Antibody replacements against a Chryseobacterium siderophore receptor

The surface this antibody covers is a patch of loops and strands, mixing exposed backbone with charged and hydrophobic side chains. It belongs to an outer membrane siderophore receptor from Chryseobacterium, and the sequence may represent a single domain. All structures and outcomes here are computed, so they are plausible predictions that no experiment has checked.

Target: MKAINMKHDISYHLENDRFLLYLDITNHSGGERRFYFSNDTGRLARNGIRLFNTNDEEIAVYGRSFISPSYNAEQVPENILPPNEMQRFEFPARLEEEDGELVLSFKGISFKIPRGERFYITFEFSEITSNKLEVMV

Starting antibody Fv: VH: EVQLVESGGGLVQPGGSLRLSCAASGFTISDYNMHWVRQAPGKGLEWVASINVGEGFTYYADSVKGRFTISADTSKNTAYLQMNSLRAEDTAVYYCARQLNVGSDFALDYWGQGTLVTVSS VL: DIQMTQSPSSLSASVGDRVTITCRASQSIENDLAWYQQKPGKAPKLLIYSASTLQSGVPSRFSGSRSGTDFTLTISSLQPEDFATYYCQQNLFPNKYTFGQGTKVEIK

Numbering is sequential along each chain. The heavy chain mainly covers target Val61 to Ser68, the light chain reaches target Arg94, and both meet target Lys107. Each variant is built on and compared with the incumbent, the best design so far.

Q: What does light p.Phe93Glu do?

A: It is computed to be unfavorable. The CDR-L3 phenylalanine rests against target Arg94 and Ser105, whereas glutamate yields no reliable binding pose. Despite the nearby arginine, this site seems to prefer nonpolar bulk to a carboxylate.

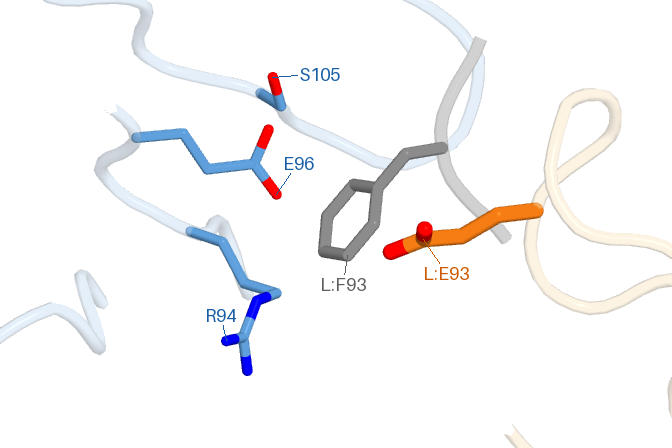
Light p.Phe93Glu near target Arg94, Glu96 and Ser105, with the old side chain gray, the new one orange and target residues blue. Only one of the repeated predictions is pictured each time, with dashes for its possible hydrogen bonds; only those that persist from model to model count as bonds in the text.

Q: How does heavy p.Tyr59His fare?

A: It is superior by the score and becomes the incumbent. In CDR-H2, tyrosine lies against target Gly63 and hydrogen-bonds to the Arg64 backbone; histidine instead contacts target Tyr62. Elsewhere, heavy Ser104 gains a hydrogen bond to the target Gly42 backbone. The smaller ring may let the antibody settle differently.

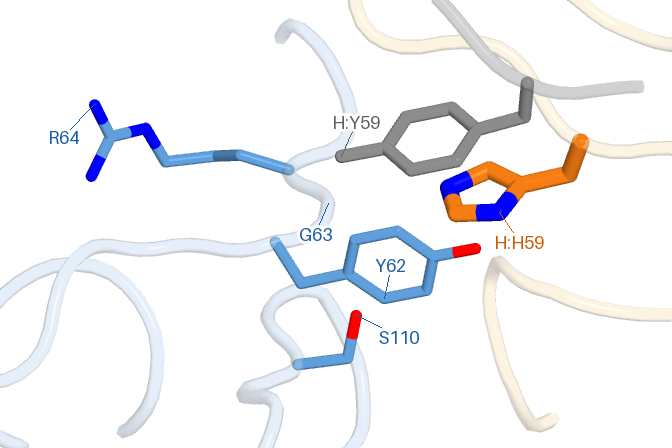
Heavy p.Tyr59His with target Tyr62, Gly63 and Arg64.

Q: What follows from heavy p.Gly103Asn, p.Ser104Gly and p.Phe106Arg in CDR-H3?

A: The variant is far less likely to bind, by the model, and has no dependable pose. Heavy Gly103 makes little contact, but Ser104 hydrogen-bonds to target Asp40 and Gly42, and heavy Phe106 nestles against target Ser65, Ile67 and Gly108. Losing the hydroxyl or placing a positive charge near target Lys107 could each hurt.

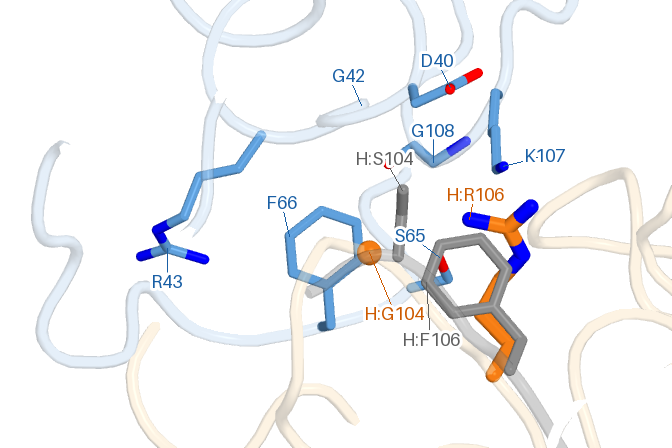
Heavy p.Ser104Gly and p.Phe106Arg with target Asp40, Gly42, Ser65 and Lys107.

Q: What about heavy p.Tyr32Leu?

A: It is far inferior by the score, and the model cannot place the antibody with confidence. This CDR-H1 tyrosine only grazes target Phe66, so contacts do not explain the loss. Its ring may support the loop's shape.

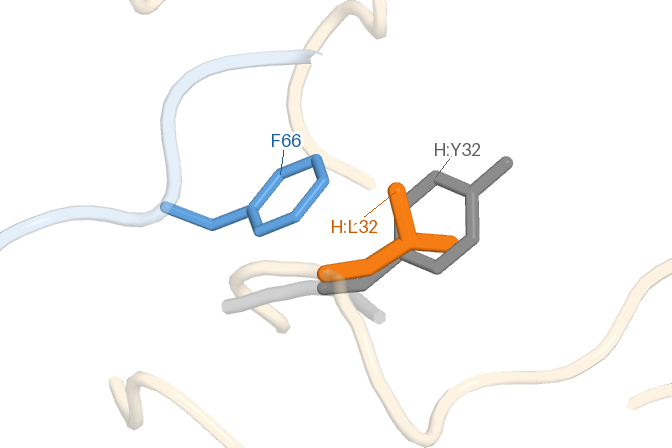
Heavy p.Tyr32Leu beside target Phe66.

Q: How do heavy p.Asp31Ile, p.Gln99Asn and p.Asn101Trp fare together?

A: They are computed to be strongly unfavorable, leaving the pose uncertain. In the incumbent, heavy Asp31 and Asn101 flank target Phe66, Asn101 bonds backbone to backbone with target Ser68, and heavy Gln99 brushes target Ser65. Tryptophan may crowd this stretch, though no single replacement can be blamed.

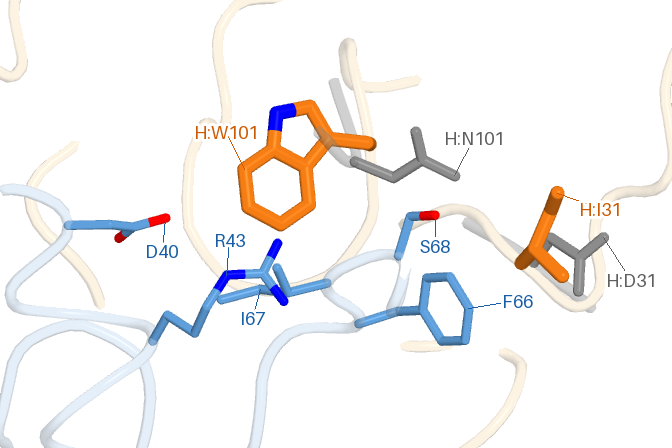
Heavy p.Asn101Trp and p.Asp31Ile, laid onto the earlier design's pose, with target Phe66, Ile67 and Ser68.

Q: What does heavy p.Asn101Ser do?

A: It makes binding less likely, by the model. Serine keeps the backbone hydrogen bond to target Ser68 but leans on that residue instead of Phe66. Heavy Ser104 also loses a hydrogen bond to target Asp40. Asparagine's extra reach may help seat CDR-H3.

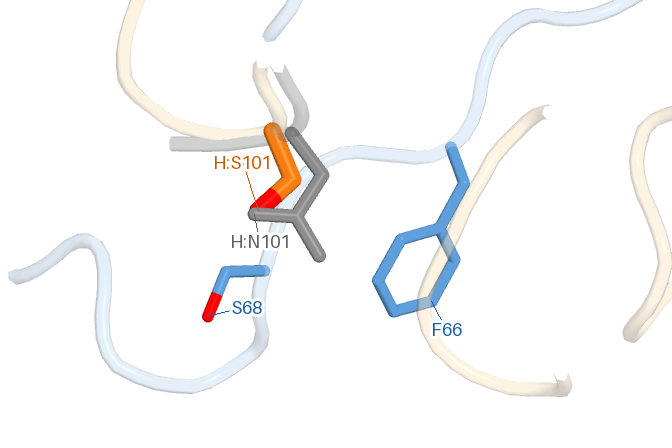
Heavy p.Asn101Ser with target Phe66 and Ser68.

Q: What happens with heavy p.Tyr32Leu and p.Phe57Tyr plus light p.Asp32Glu?

A: The combination is far inferior by the score, with no trustworthy pose. It alters the heavy Phe57 ring covering target Val61 to Arg64 and lengthens the light Asp32 side chain that pairs with target Lys107. Since heavy p.Tyr32Leu is very damaging alone, little can be concluded about the other two.

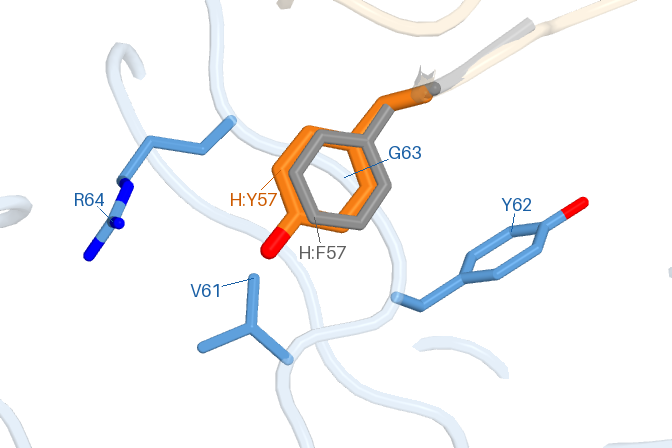
Heavy p.Phe57Tyr with target Val61, Tyr62, Gly63 and Arg64.

Q: And heavy p.Asn33Asp with light p.Met93 in place of phenylalanine, that is, p.Phe93Met?

A: The pair is computed to be favorable and is carried forward. In CDR-H1, aspartate keeps asparagine's hydrogen bond to the target Phe66 backbone and adds contact with Ser65. Methionine retains target Arg94 and Ser105, trading Ala93 and Phe106 for Glu96. Both largely preserve their predecessors' roles, and the credit cannot be divided.

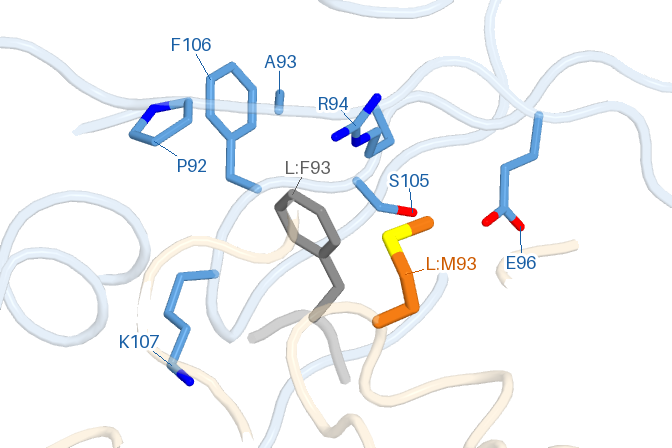
Light p.Phe93Met with target Ala93, Arg94, Glu96, Ser105 and Phe106.

Q: What comes of heavy p.Asp105Gln and p.Phe106Tyr?

A: This variant is inferior by the score. Heavy Asp105 just reaches target Lys107, while glutamine makes no lasting contact. Tyrosine keeps target Ser65 and Lys107 but loses Ile67 and Gly108. Poorer ring packing and the loss of a negative charge near lysine may both contribute.

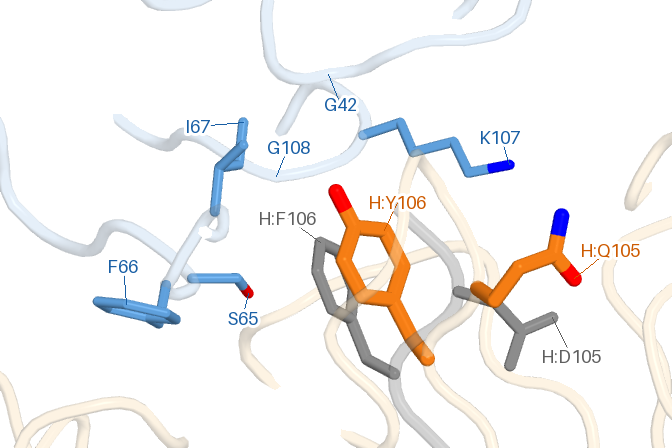
Heavy p.Phe106Tyr and p.Asp105Gln with target Ser65, Ile67, Lys107 and Gly108.

Q: How do heavy p.Gly103Leu and light p.Pro94Ser compare with the incumbent?

A: They are about level by the score, so the incumbent stays. Both original residues make only glancing contact. Leucine now presses against target Asp40, Ile67 and Tyr71, and serine hydrogen-bonds to target Ser65. However, heavy Ser104 loses hydrogen bonds to target Asp40 and Gly42, perhaps cancelling the gains.

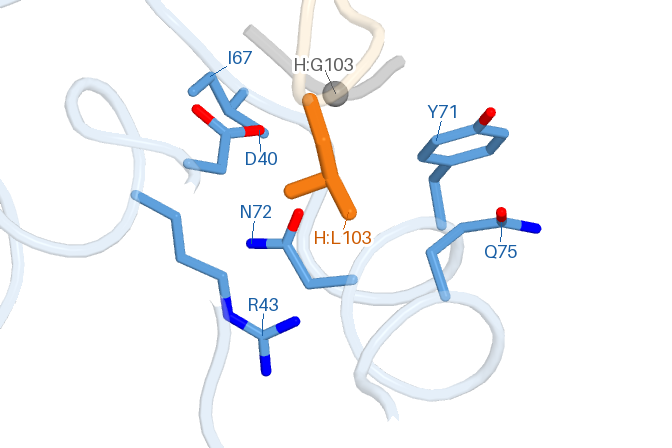
Heavy p.Gly103Leu with target Asp40, Ile67 and Tyr71.

Q: What does heavy p.His59Tyr do in this background?

A: The reversion is computed to be unfavorable. Tyrosine leaves target Tyr62 and recovers Gly63 and the Arg64 backbone bond, while heavy Ser104 loses its hold on target Gly42. This mirrors the earlier exchange, suggesting that the fit of the whole interface outweighs one local hydrogen bond.

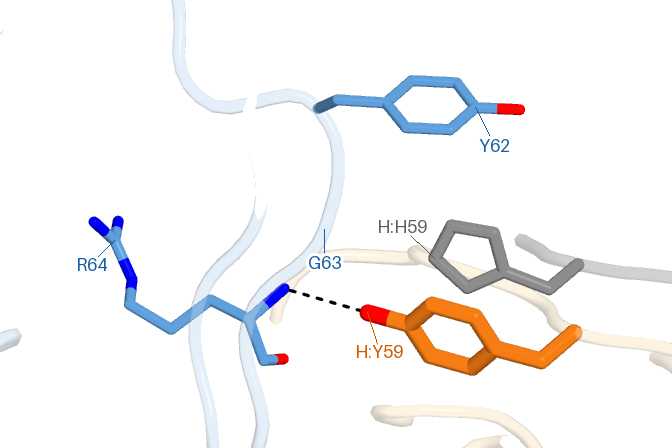
Heavy p.His59Tyr with target Tyr62, Gly63 and Arg64.

Q: What about heavy p.Asp33Tyr with p.Asn101Ser?

A: Binding is much less likely, by the model, and no convincing pose emerges. The original residues grip the target's Ser65 to Ser68 stretch through packing and backbone bonds. Serine alone costs less in an earlier background, so tyrosine may add harm by crowding the target Phe66 backbone.

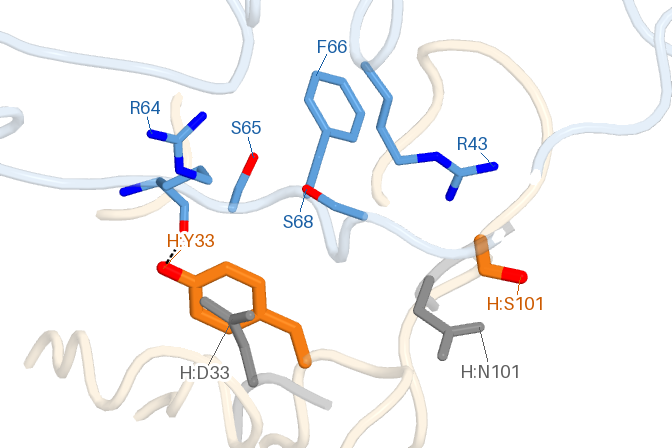
Heavy p.Asp33Tyr and p.Asn101Ser with target Ser65, Phe66 and Ser68.

Q: How do light p.Glu30Tyr, p.Asn91Asp and p.Met93Phe fare?

A: They are superior by the score and give the new incumbent. In CDR-L1, tyrosine keeps glutamate's contact with target Pro92 and hydrogen-bonds to target Glu90, which glutamate would tend to repel. Light Asp91 skims target Lys107, where asparagine has no steady contact. Phenylalanine gives up methionine's contacts with target Glu96 and Ser105 to cover Pro92, Ala93, Arg94 and Phe106. Any of the three could contribute.

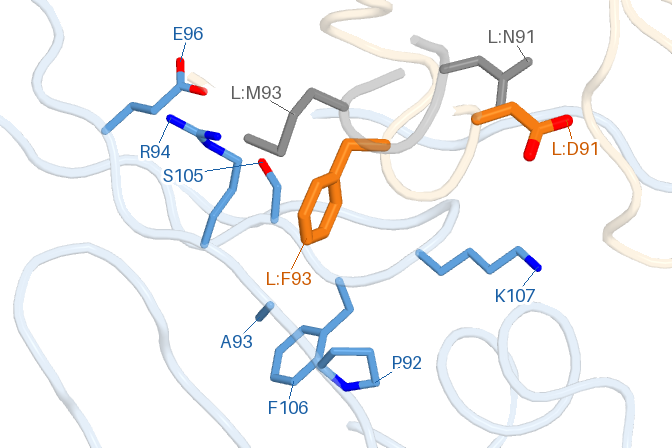
Light p.Met93Phe and p.Asn91Asp with target Pro92, Arg94, Phe106 and Lys107.

Q: What follows from heavy p.Asp31Leu and light p.Asp32Thr?

A: The pair is computed to be highly unfavorable, and its pose is unresolved. Heavy Asp31 rests on target Phe66, and light Asp32 forms a salt bridge with target Lys107. Neutral threonine cannot supply that bridge, a plausible cause, though leucine may share the blame.

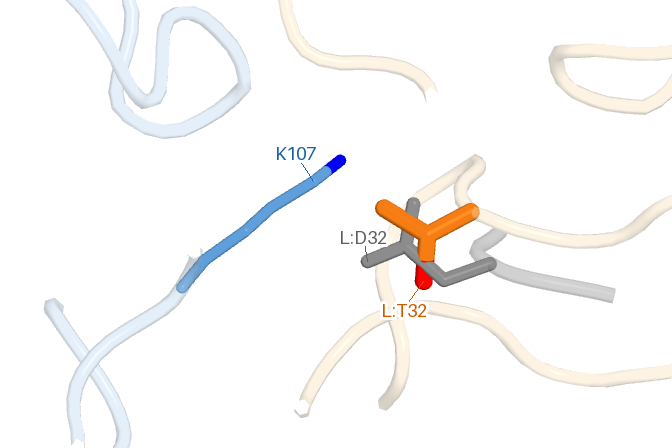
Light p.Asp32Thr beside target Lys107.

Q: What does heavy p.Phe106Tyr do alone?

A: It leaves the antibody less likely to bind, by the model. Tyrosine gains a hydrogen bond to the target Gly108 backbone but again loses packing against Ile67 and Gly108. Heavy Gln99 also loses its bond to target Ser65. The hydroxyl seems to shift the ring from a better nonpolar fit.

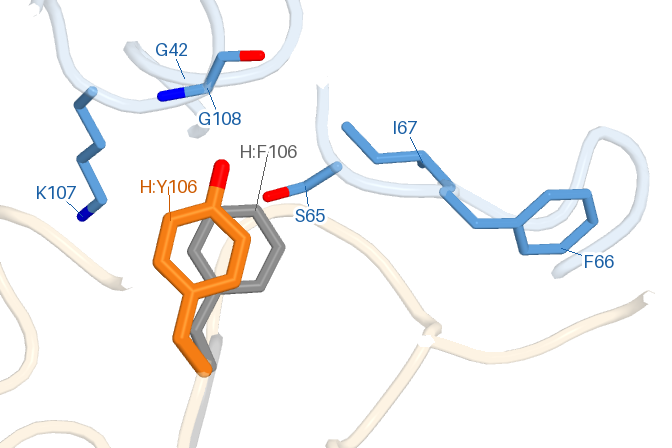
Heavy p.Phe106Tyr with target Ser65, Ile67, Lys107 and Gly108.

The best design overall carries heavy p.Asn33Asp and p.Tyr59His with light p.Glu30Tyr and p.Asn91Asp, and has light Phe93 restored. It is far superior to the start by the score, with a confidently predicted interface.

Final design: VH: EVQLVESGGGLVQPGGSLRLSCAASGFTISDYDMHWVRQAPGKGLEWVASINVGEGFTHYADSVKGRFTISADTSKNTAYLQMNSLRAEDTAVYYCARQLNVGSDFALDYWGQGTLVTVSS VL: DIQMTQSPSSLSASVGDRVTITCRASQSIYNDLAWYQQKPGKAPKLLIYSASTLQSGVPSRFSGSRSGTDFTLTISSLQPEDFATYYCQQDLFPNKYTFGQGTKVEIK

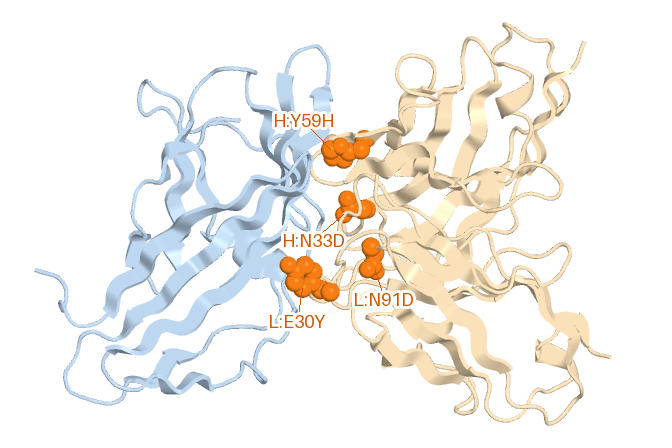
The final complex, with the target pale blue, the binder pale orange and side chains that differ from the start as orange spheres.

Against this target, the predictions favor compact polar residues along its Ser65 to Ser68 stretch, namely heavy Asp33 and Asn101, and heavy Ser104 to bond with target Asp40 and Gly42. They favor phenylalanine at heavy 106 against target Ile67, histidine over tyrosine at heavy 59, and nonpolar bulk at light 93. The best design also covers target Val61 to Arg64 with heavy Phe57, reaches target Glu90 with light Tyr30, and pairs heavy Glu55 with target Arg64 and light Asp32 with target Lys107.

The predictions argue against glutamate at light 93, leucine at heavy 32, serine at heavy 101 and tyrosine at heavy 106. More tentatively, since these come only in combinations, they discourage large rings at heavy 33 or 101, hydrophobic replacements of heavy Asp31, and removing the charge of light Asp32.